The target is a DinB family protein from a Gemmatimonadota bacterium.

Target sequence: MLPTLLHHLIWADLRTASALDSIAEPPAELLRTWGHLLAAEATWLARLAGREPEVPIWPTLDREACRALMVRNHDELRRWAAAPSADLDATVAYANSRGTRFENRVSDILHHVAMHGMYHRGQVAQEVRRLGGEPVSTDLIFYLREQ

Starting minibinder: SDEILKEIKELIAEAEALYKSGKFTKEDYDYFKENLAYFANTPLTAETMEAFEALLDLFKEVVKSN

Co-folded model of the target and the binder:
Amino acid sequence: MLPTLLHHLIWADLRTASALDSIAEPPAELLRTWGHLLAAEATWLARLAGREPEVPIWPTLDREACRALMVRNHDELRRWAAAPSADLDATVAYANSRGTRFENRVSDILHHVAMHGMYHRGQVAQEVRRLGGEPVSTDLIFYLREQ
Amino acid sequence: SDEILKEIKELIAEAEALYKSGKFTKEDYDYFKENLAYFANTPLTAETMEAFEALLDLFKEVVKSN
Repeated sequence: MLPTLLHHLIWADLRTASALDSIAEPPAELLRTWGHLLAAEATWLARLAGREPEVPIWPTLDREACRALMVRNHDELRRWAAAPSADLDATVAYANSRGTRFENRVSDILHHVAMHGMYHRGQVAQEVRRLGGEPVSTDLIFYLREQ
Repeated sequence: SDEILKEIKELIAEAEALYKSGKFTKEDYDYFKENLAYFANTPLTAETMEAFEALLDLFKEVVKSN
């Protein structure tokens, strides 16, 4: 199940980026929402790797910077989708922005990342539709039908 | 630059050949085709080059896996 959700995430992000590209001059708030989705992915990936996040959770990114961050996130997410069960069942320790320490299973963090992405892709699609662009559906069932 | 654009065109052709030969899934082909097309139409910056290099690394890893 988890590898399928990660591959869905990658597919859905690409479709969302394409939908956002249909807006010639996206409002700053739309880019802020899209940038947040990607920054949250990057933040959790950094924690999974024992690295400090290199991007603020609510960054100010233009379209090119969002594309770059997306591709870097996807490279790491594909590695996790191919990871052995032992690596997915392991725990990782990290600190939140307030310095509070947590421990979670890798698989639980990756499920959270997939679910969080679904939430914000819905916000992006709604705004693209409001702006007269070409919204896309990123529902899991549509991804599965394309397999 | 023109050299990077030529490389992008060659990579798109390679991805298509890998798909037609069954070495790439449709999902792999669509992912690389879309991102390569994006970079073909985007001005070169430090961030654009960094992202393009990440895409190349991923491309090589997917080819090696298949």

Every structure and binding effect described here is computed rather than measured.

What does E27K+E34R do to the binder's second helix?

Prediction: Computed binding goes down. Binder Glu27 had hydrogen-bonded to target Tyr143, while Glu34 touched target Leu14 and Ser18, close to the like-charged Asp21. The variant has no reliable pose, and neither charge reversal can be blamed separately.

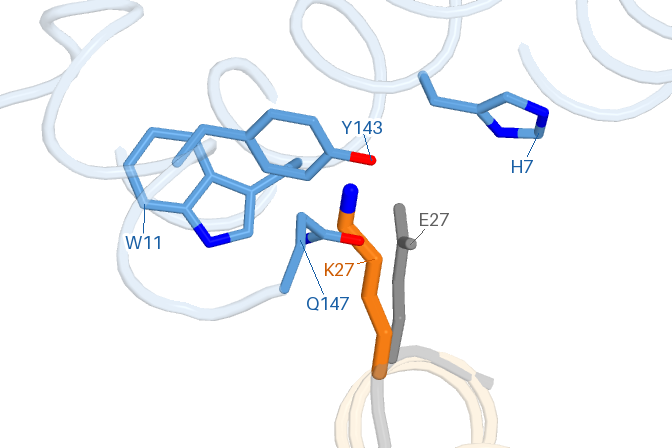
E27K, laid onto the earlier pose near target His7, Trp11 and Tyr143, with the old side chain gray, the new one orange and target residues blue. Each close-up shows one of several predicted models, with close polar atoms joined by dashes; a bond that most other predictions lack is treated as absent in the text.

What happens with E27F?

Prediction: The swap is expected to enhance affinity. Binder Phe27 trades the hydrogen bond to target Tyr143 for packing against His7 and Ile10. Covering this partly nonpolar patch with a ring apparently outweighs that loss and others at binder Tyr31 and Glu34. This design becomes the incumbent.

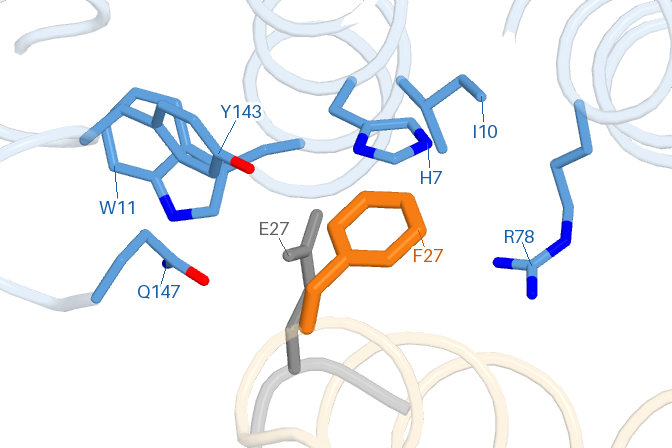
E27F beside target His7, Ile10, Trp11 and Tyr143.

How does E47S+T48A, in the third helix, compare?

Prediction: Predicted affinity is higher, and both swaps are kept. Binder position 47 leaves target Ala65 and Ala68 to hydrogen-bond with Asp62 and touch Glu64, while position 48 stays against Glu64. Binder Tyr38 gains a hydrogen bond to Glu64, and Tyr31 recovers one to target His74. Smaller side chains may let the helices seat better.

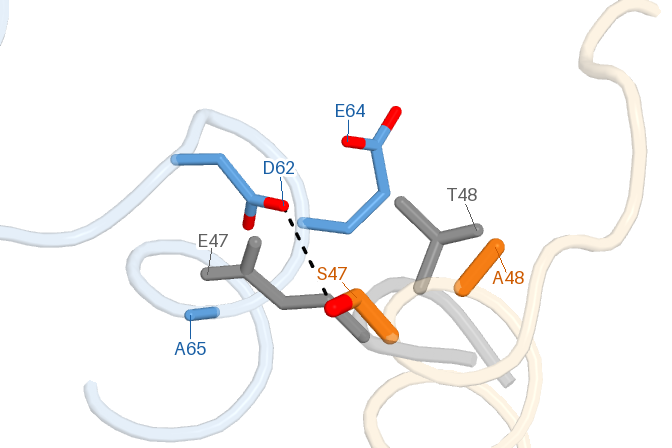
E47S+T48A near target Asp62, Glu64 and Ala65, with the old binder laid onto the new pose.

What about A51Y, one turn along?

Prediction: Computed binding goes down sharply. Binder Ala51 sat against target Arg67 and Ala68, and with tyrosine no dependable pose emerges. The ring may lack room as this design sits.

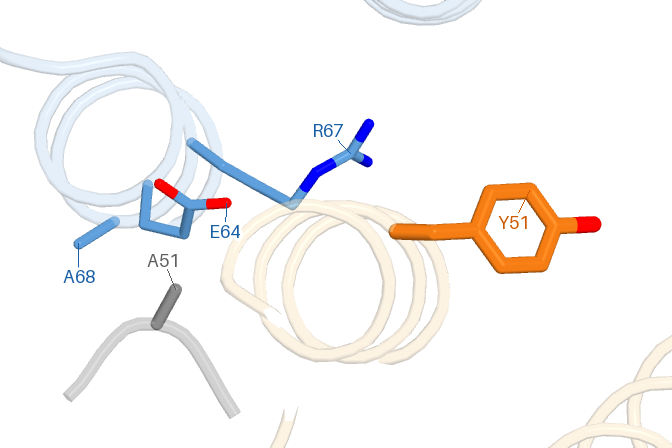
A51Y, laid onto the earlier pose by target Glu64, Arg67 and Ala68.

Does restoring a glutamate with S47E matter?

Prediction: Predicted binding is essentially unchanged, so the incumbent stays. Binder Glu47 still touches target Glu64 but replaces the hydrogen bond to Asp62 with a like-charge approach. This tolerance suggests that T48A supplied much of the earlier gain.

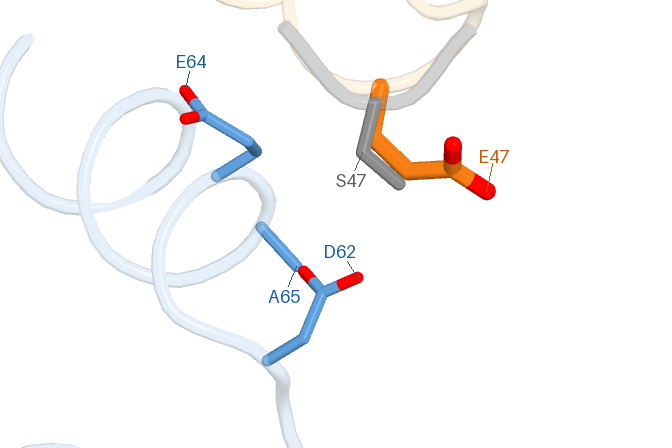
S47E beside target Asp62, Glu64 and Ala65.

What follows from F39K, in the second helix?

Prediction: The swap is predicted to be very damaging. Binder Phe39 lay against target Arg67, and the variant finds no trustworthy pose. Lysine may place one positive charge beside another, or remove packing that supports the binder's fold.

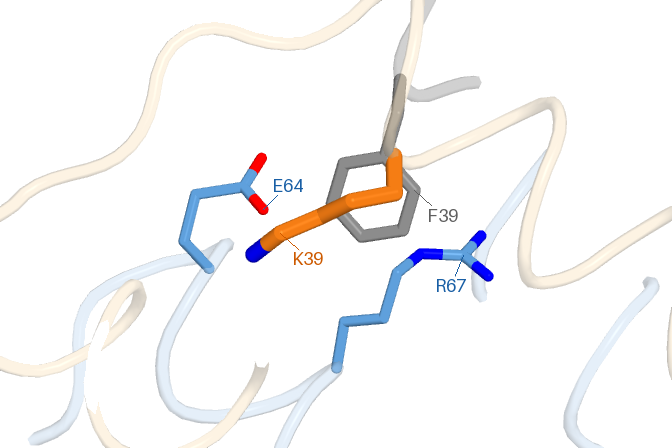
F39K near target Glu64 and Arg67.

And F39Y+A54I?

Prediction: Predicted affinity is much lower. Binder Phe39 and Ala54 had touched target Arg67 and Val71 respectively, and the pose is now uncertain. The added hydroxyl or the branched isoleucine could crowd the interface, but this trial cannot say which.

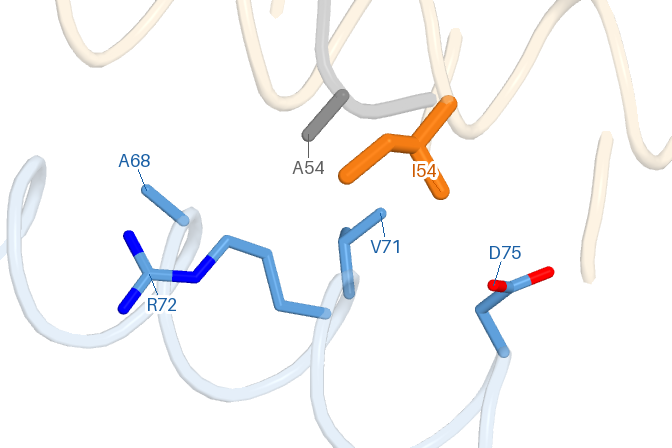
A54I among target Ala68, Val71, Arg72 and Asp75.

How does A51Q fare?

Prediction: It is expected to reduce affinity greatly. No clear pose remains once glutamine replaces the binder methyl group facing target Arg67 and Ala68. As with tyrosine, the incumbent's arrangement seems unable to absorb the extra size.

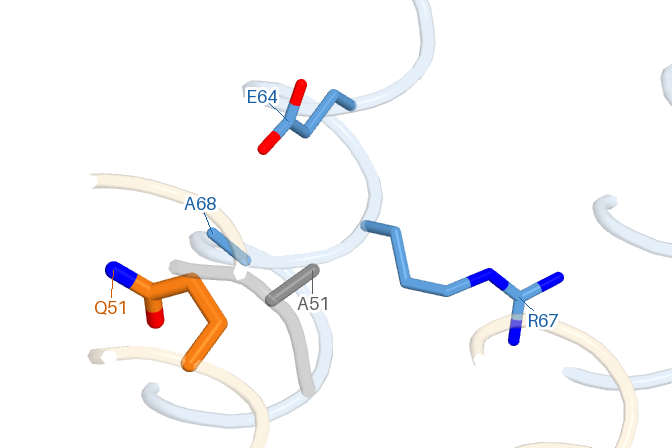
A51Q beside target Glu64, Arg67 and Ala68.

What if both original glutamates return, as F27E+S47E?

Prediction: Computed binding goes down steeply, with no convincing pose. Binder Phe27 had covered target His7, Ile10 and Tyr143, and Ser47 had bonded to Asp62. Since S47E alone is tolerated, losing the ring is the likelier cause.

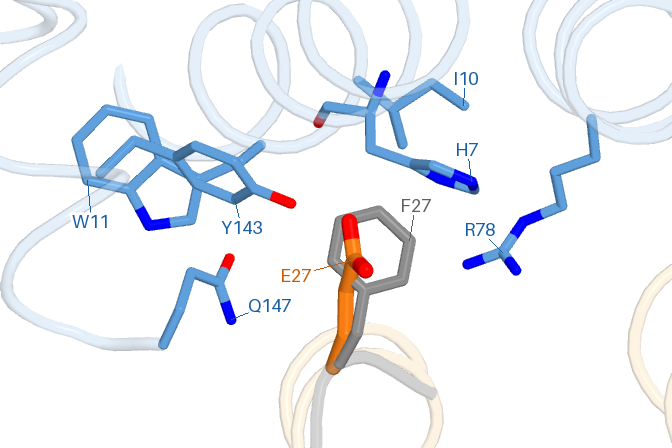
F27E near target His7, Ile10, Trp11 and Tyr143.

Where does A48Q lead?

Prediction: Predicted binding is severely reduced. Binder Ala48 rested on target Glu64, and the glutamine variant cannot be placed reliably. The spot may be too tight for a long side chain.

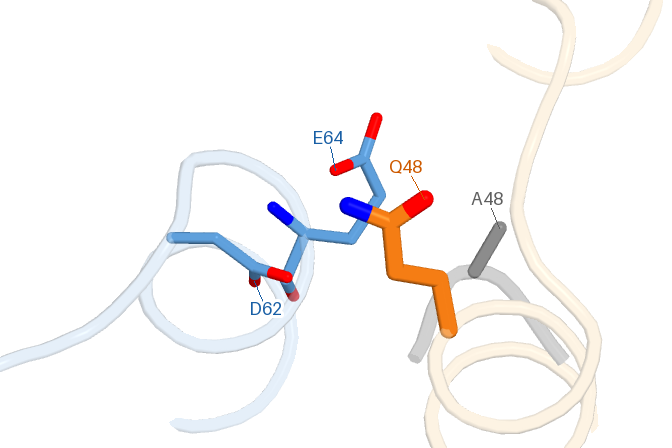
A48Q, laid onto the earlier pose by target Asp62 and Glu64.

What is the effect of E50I?

Prediction: The swap is predicted to be tolerated, with no real gain, and is not kept. Binder Glu50 formed a salt bridge with target Arg72, whereas isoleucine only grazes Ala68 and Arg72. That bridge seems to contribute little, as is common for exposed charge pairs.

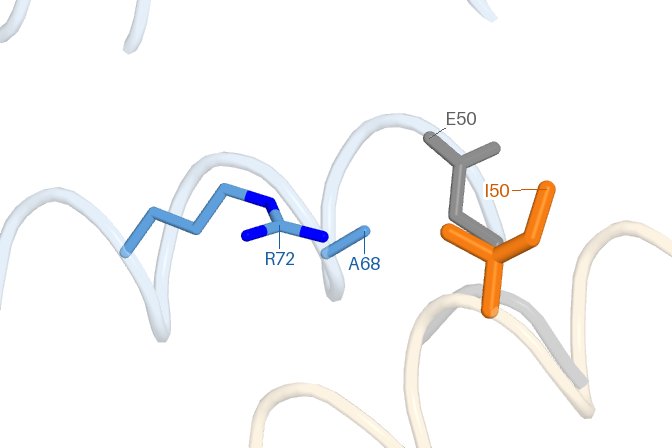
E50I beside target Ala68 and Arg72.

How about E34Q+V62N, one swap in each contacting helix?

Prediction: Predicted affinity is far lower, and no firm pose is found. Binder Glu34 had leaned on target Leu14, and Val62 on Arg78. Asparagine is more polar than valine and could pack less well, but the two effects cannot be separated.

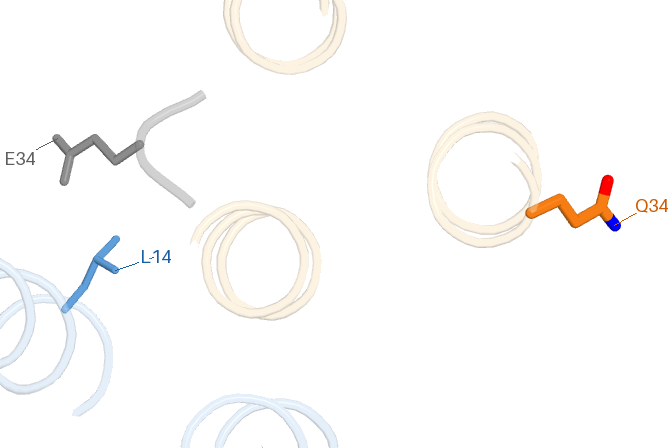
E34Q, laid onto the earlier pose beside target Leu14.

What does A48V bring?

Prediction: Computed binding goes down. Binder Val48 still touches target Glu64, but the salt bridge from binder Glu50 to Arg72 disappears. Because E50I shed that bridge harmlessly, bulk is the likelier problem, consistent with threonine and glutamine at position 48.

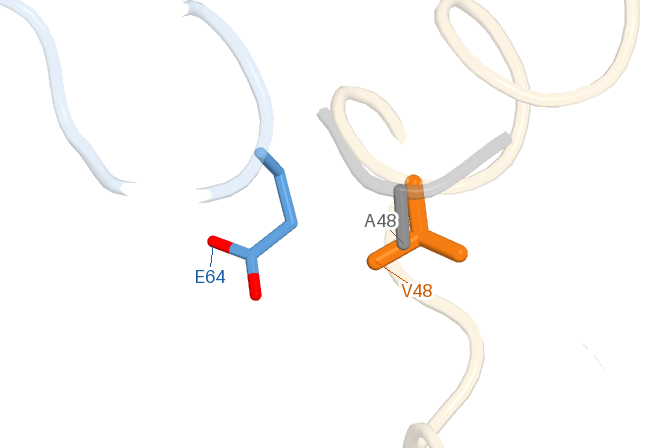
A48V against target Glu64.

What comes of E61S, near the binder's C-terminus?

Prediction: Predicted binding is improved, making this the incumbent. Binder Glu61 had no lasting target contact, and serine merely brushes Asp75 and Arg79. Those contacts hardly explain the gain, though removing a negative charge near Asp75 may help.

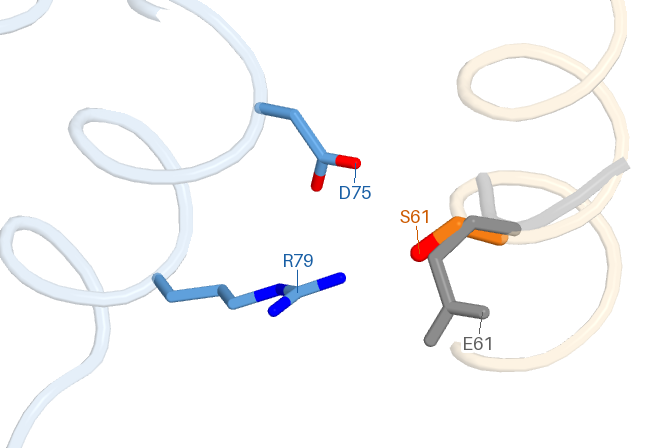
E61S near target Asp75 and Arg79.

What should we expect of Y31R+S47A?

Prediction: The pair is predicted to be highly damaging, leaving no reliable pose. Binder Tyr31 had packed against target Ile10, Leu14 and His74 and hydrogen-bonded to His74, while Ser47 touched Glu64. Putting a charge on that largely nonpolar patch is the plausible cause, although neither swap is tested alone.

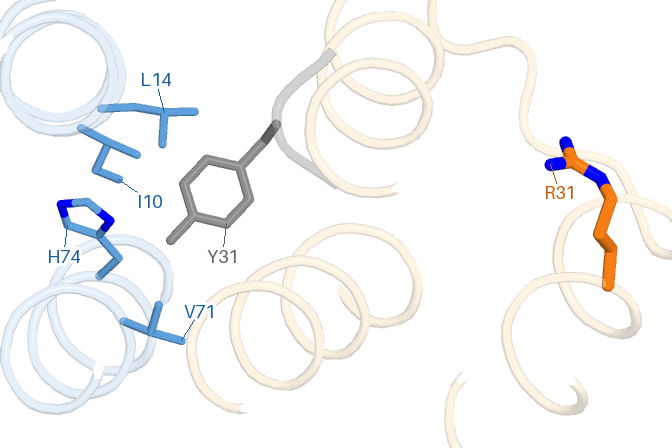
Y31R, laid onto the earlier pose among target Ile10, Leu14, Val71 and His74.

And what happens with A51Y+L58A?

Prediction: The pair is expected to enhance affinity greatly, and both swaps are kept. Binder Tyr51 retains alanine's contacts with target Arg67 and Ala68, adds a hydrogen bond to Arg67 and reaches Val71. Shrinking binder Leu58 releases Val71 while keeping contact with Asp75. Elsewhere, binder Phe27 gains target Trp11, while Phe39 and Ala48 lose their target contacts.

Since A51Y alone was damaging, the smaller residue at 58 may let the helix shift to admit the ring. That remains an inference, because L58A is never tested alone and Ser61 is now present too.

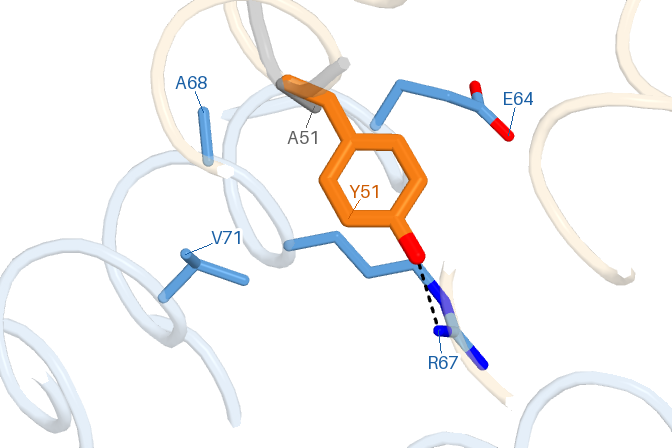
A51Y against target Glu64, Arg67, Ala68 and Val71.

This design, carrying E27F+E47S+T48A+A51Y+L58A+E61S, is the best overall, with a confidently modelled interface and predicted affinity far above the start.

Final sequence: SDEILKEIKELIAEAEALYKSGKFTKFDYDYFKENLAYFANTPLTASAMEYFEALLDAFKSVVKSN

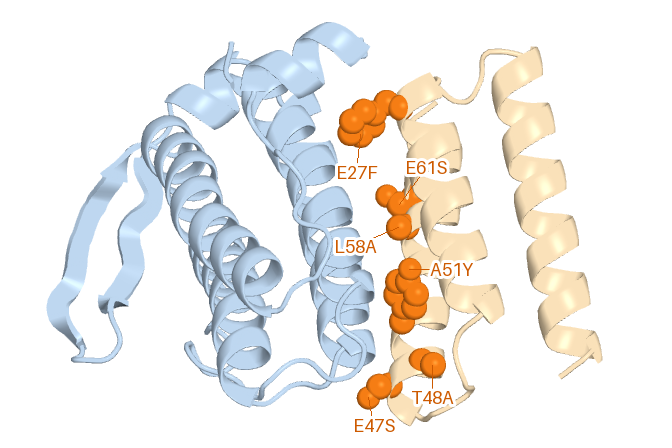
The final complex, with the target pale blue, the binder pale orange and side chains that differ from the start as orange spheres.

So what does this target want? The predictions favor aromatic rings on the binder's second helix: Phe27 over target His7, Ile10, Trp11 and Tyr143, and Tyr31 over Ile10, Leu14 and His74. Binder Glu34 and Tyr38 extend that face, hydrogen-bonding to target Ser18 and Glu64 respectively.

On the third helix they favor Tyr51 against target Arg67, Ala68 and Val71, provided it comes with Ala58. Small residues suit binder positions 48 and 61, with Ser61 ultimately hydrogen-bonding to target Asp75 and Arg79. Binder Ala54, Leu55 and Val62 supply nonpolar packing, and Asp28 and Asp57 form salt bridges with target Arg78 and Arg72. Binder positions 47 and 50 appear more forgiving.

The predictions argue against charge in place of the binder's rings at 27, 39 and probably 31, against anything larger than alanine at 48, and against enlarging 51 on its own.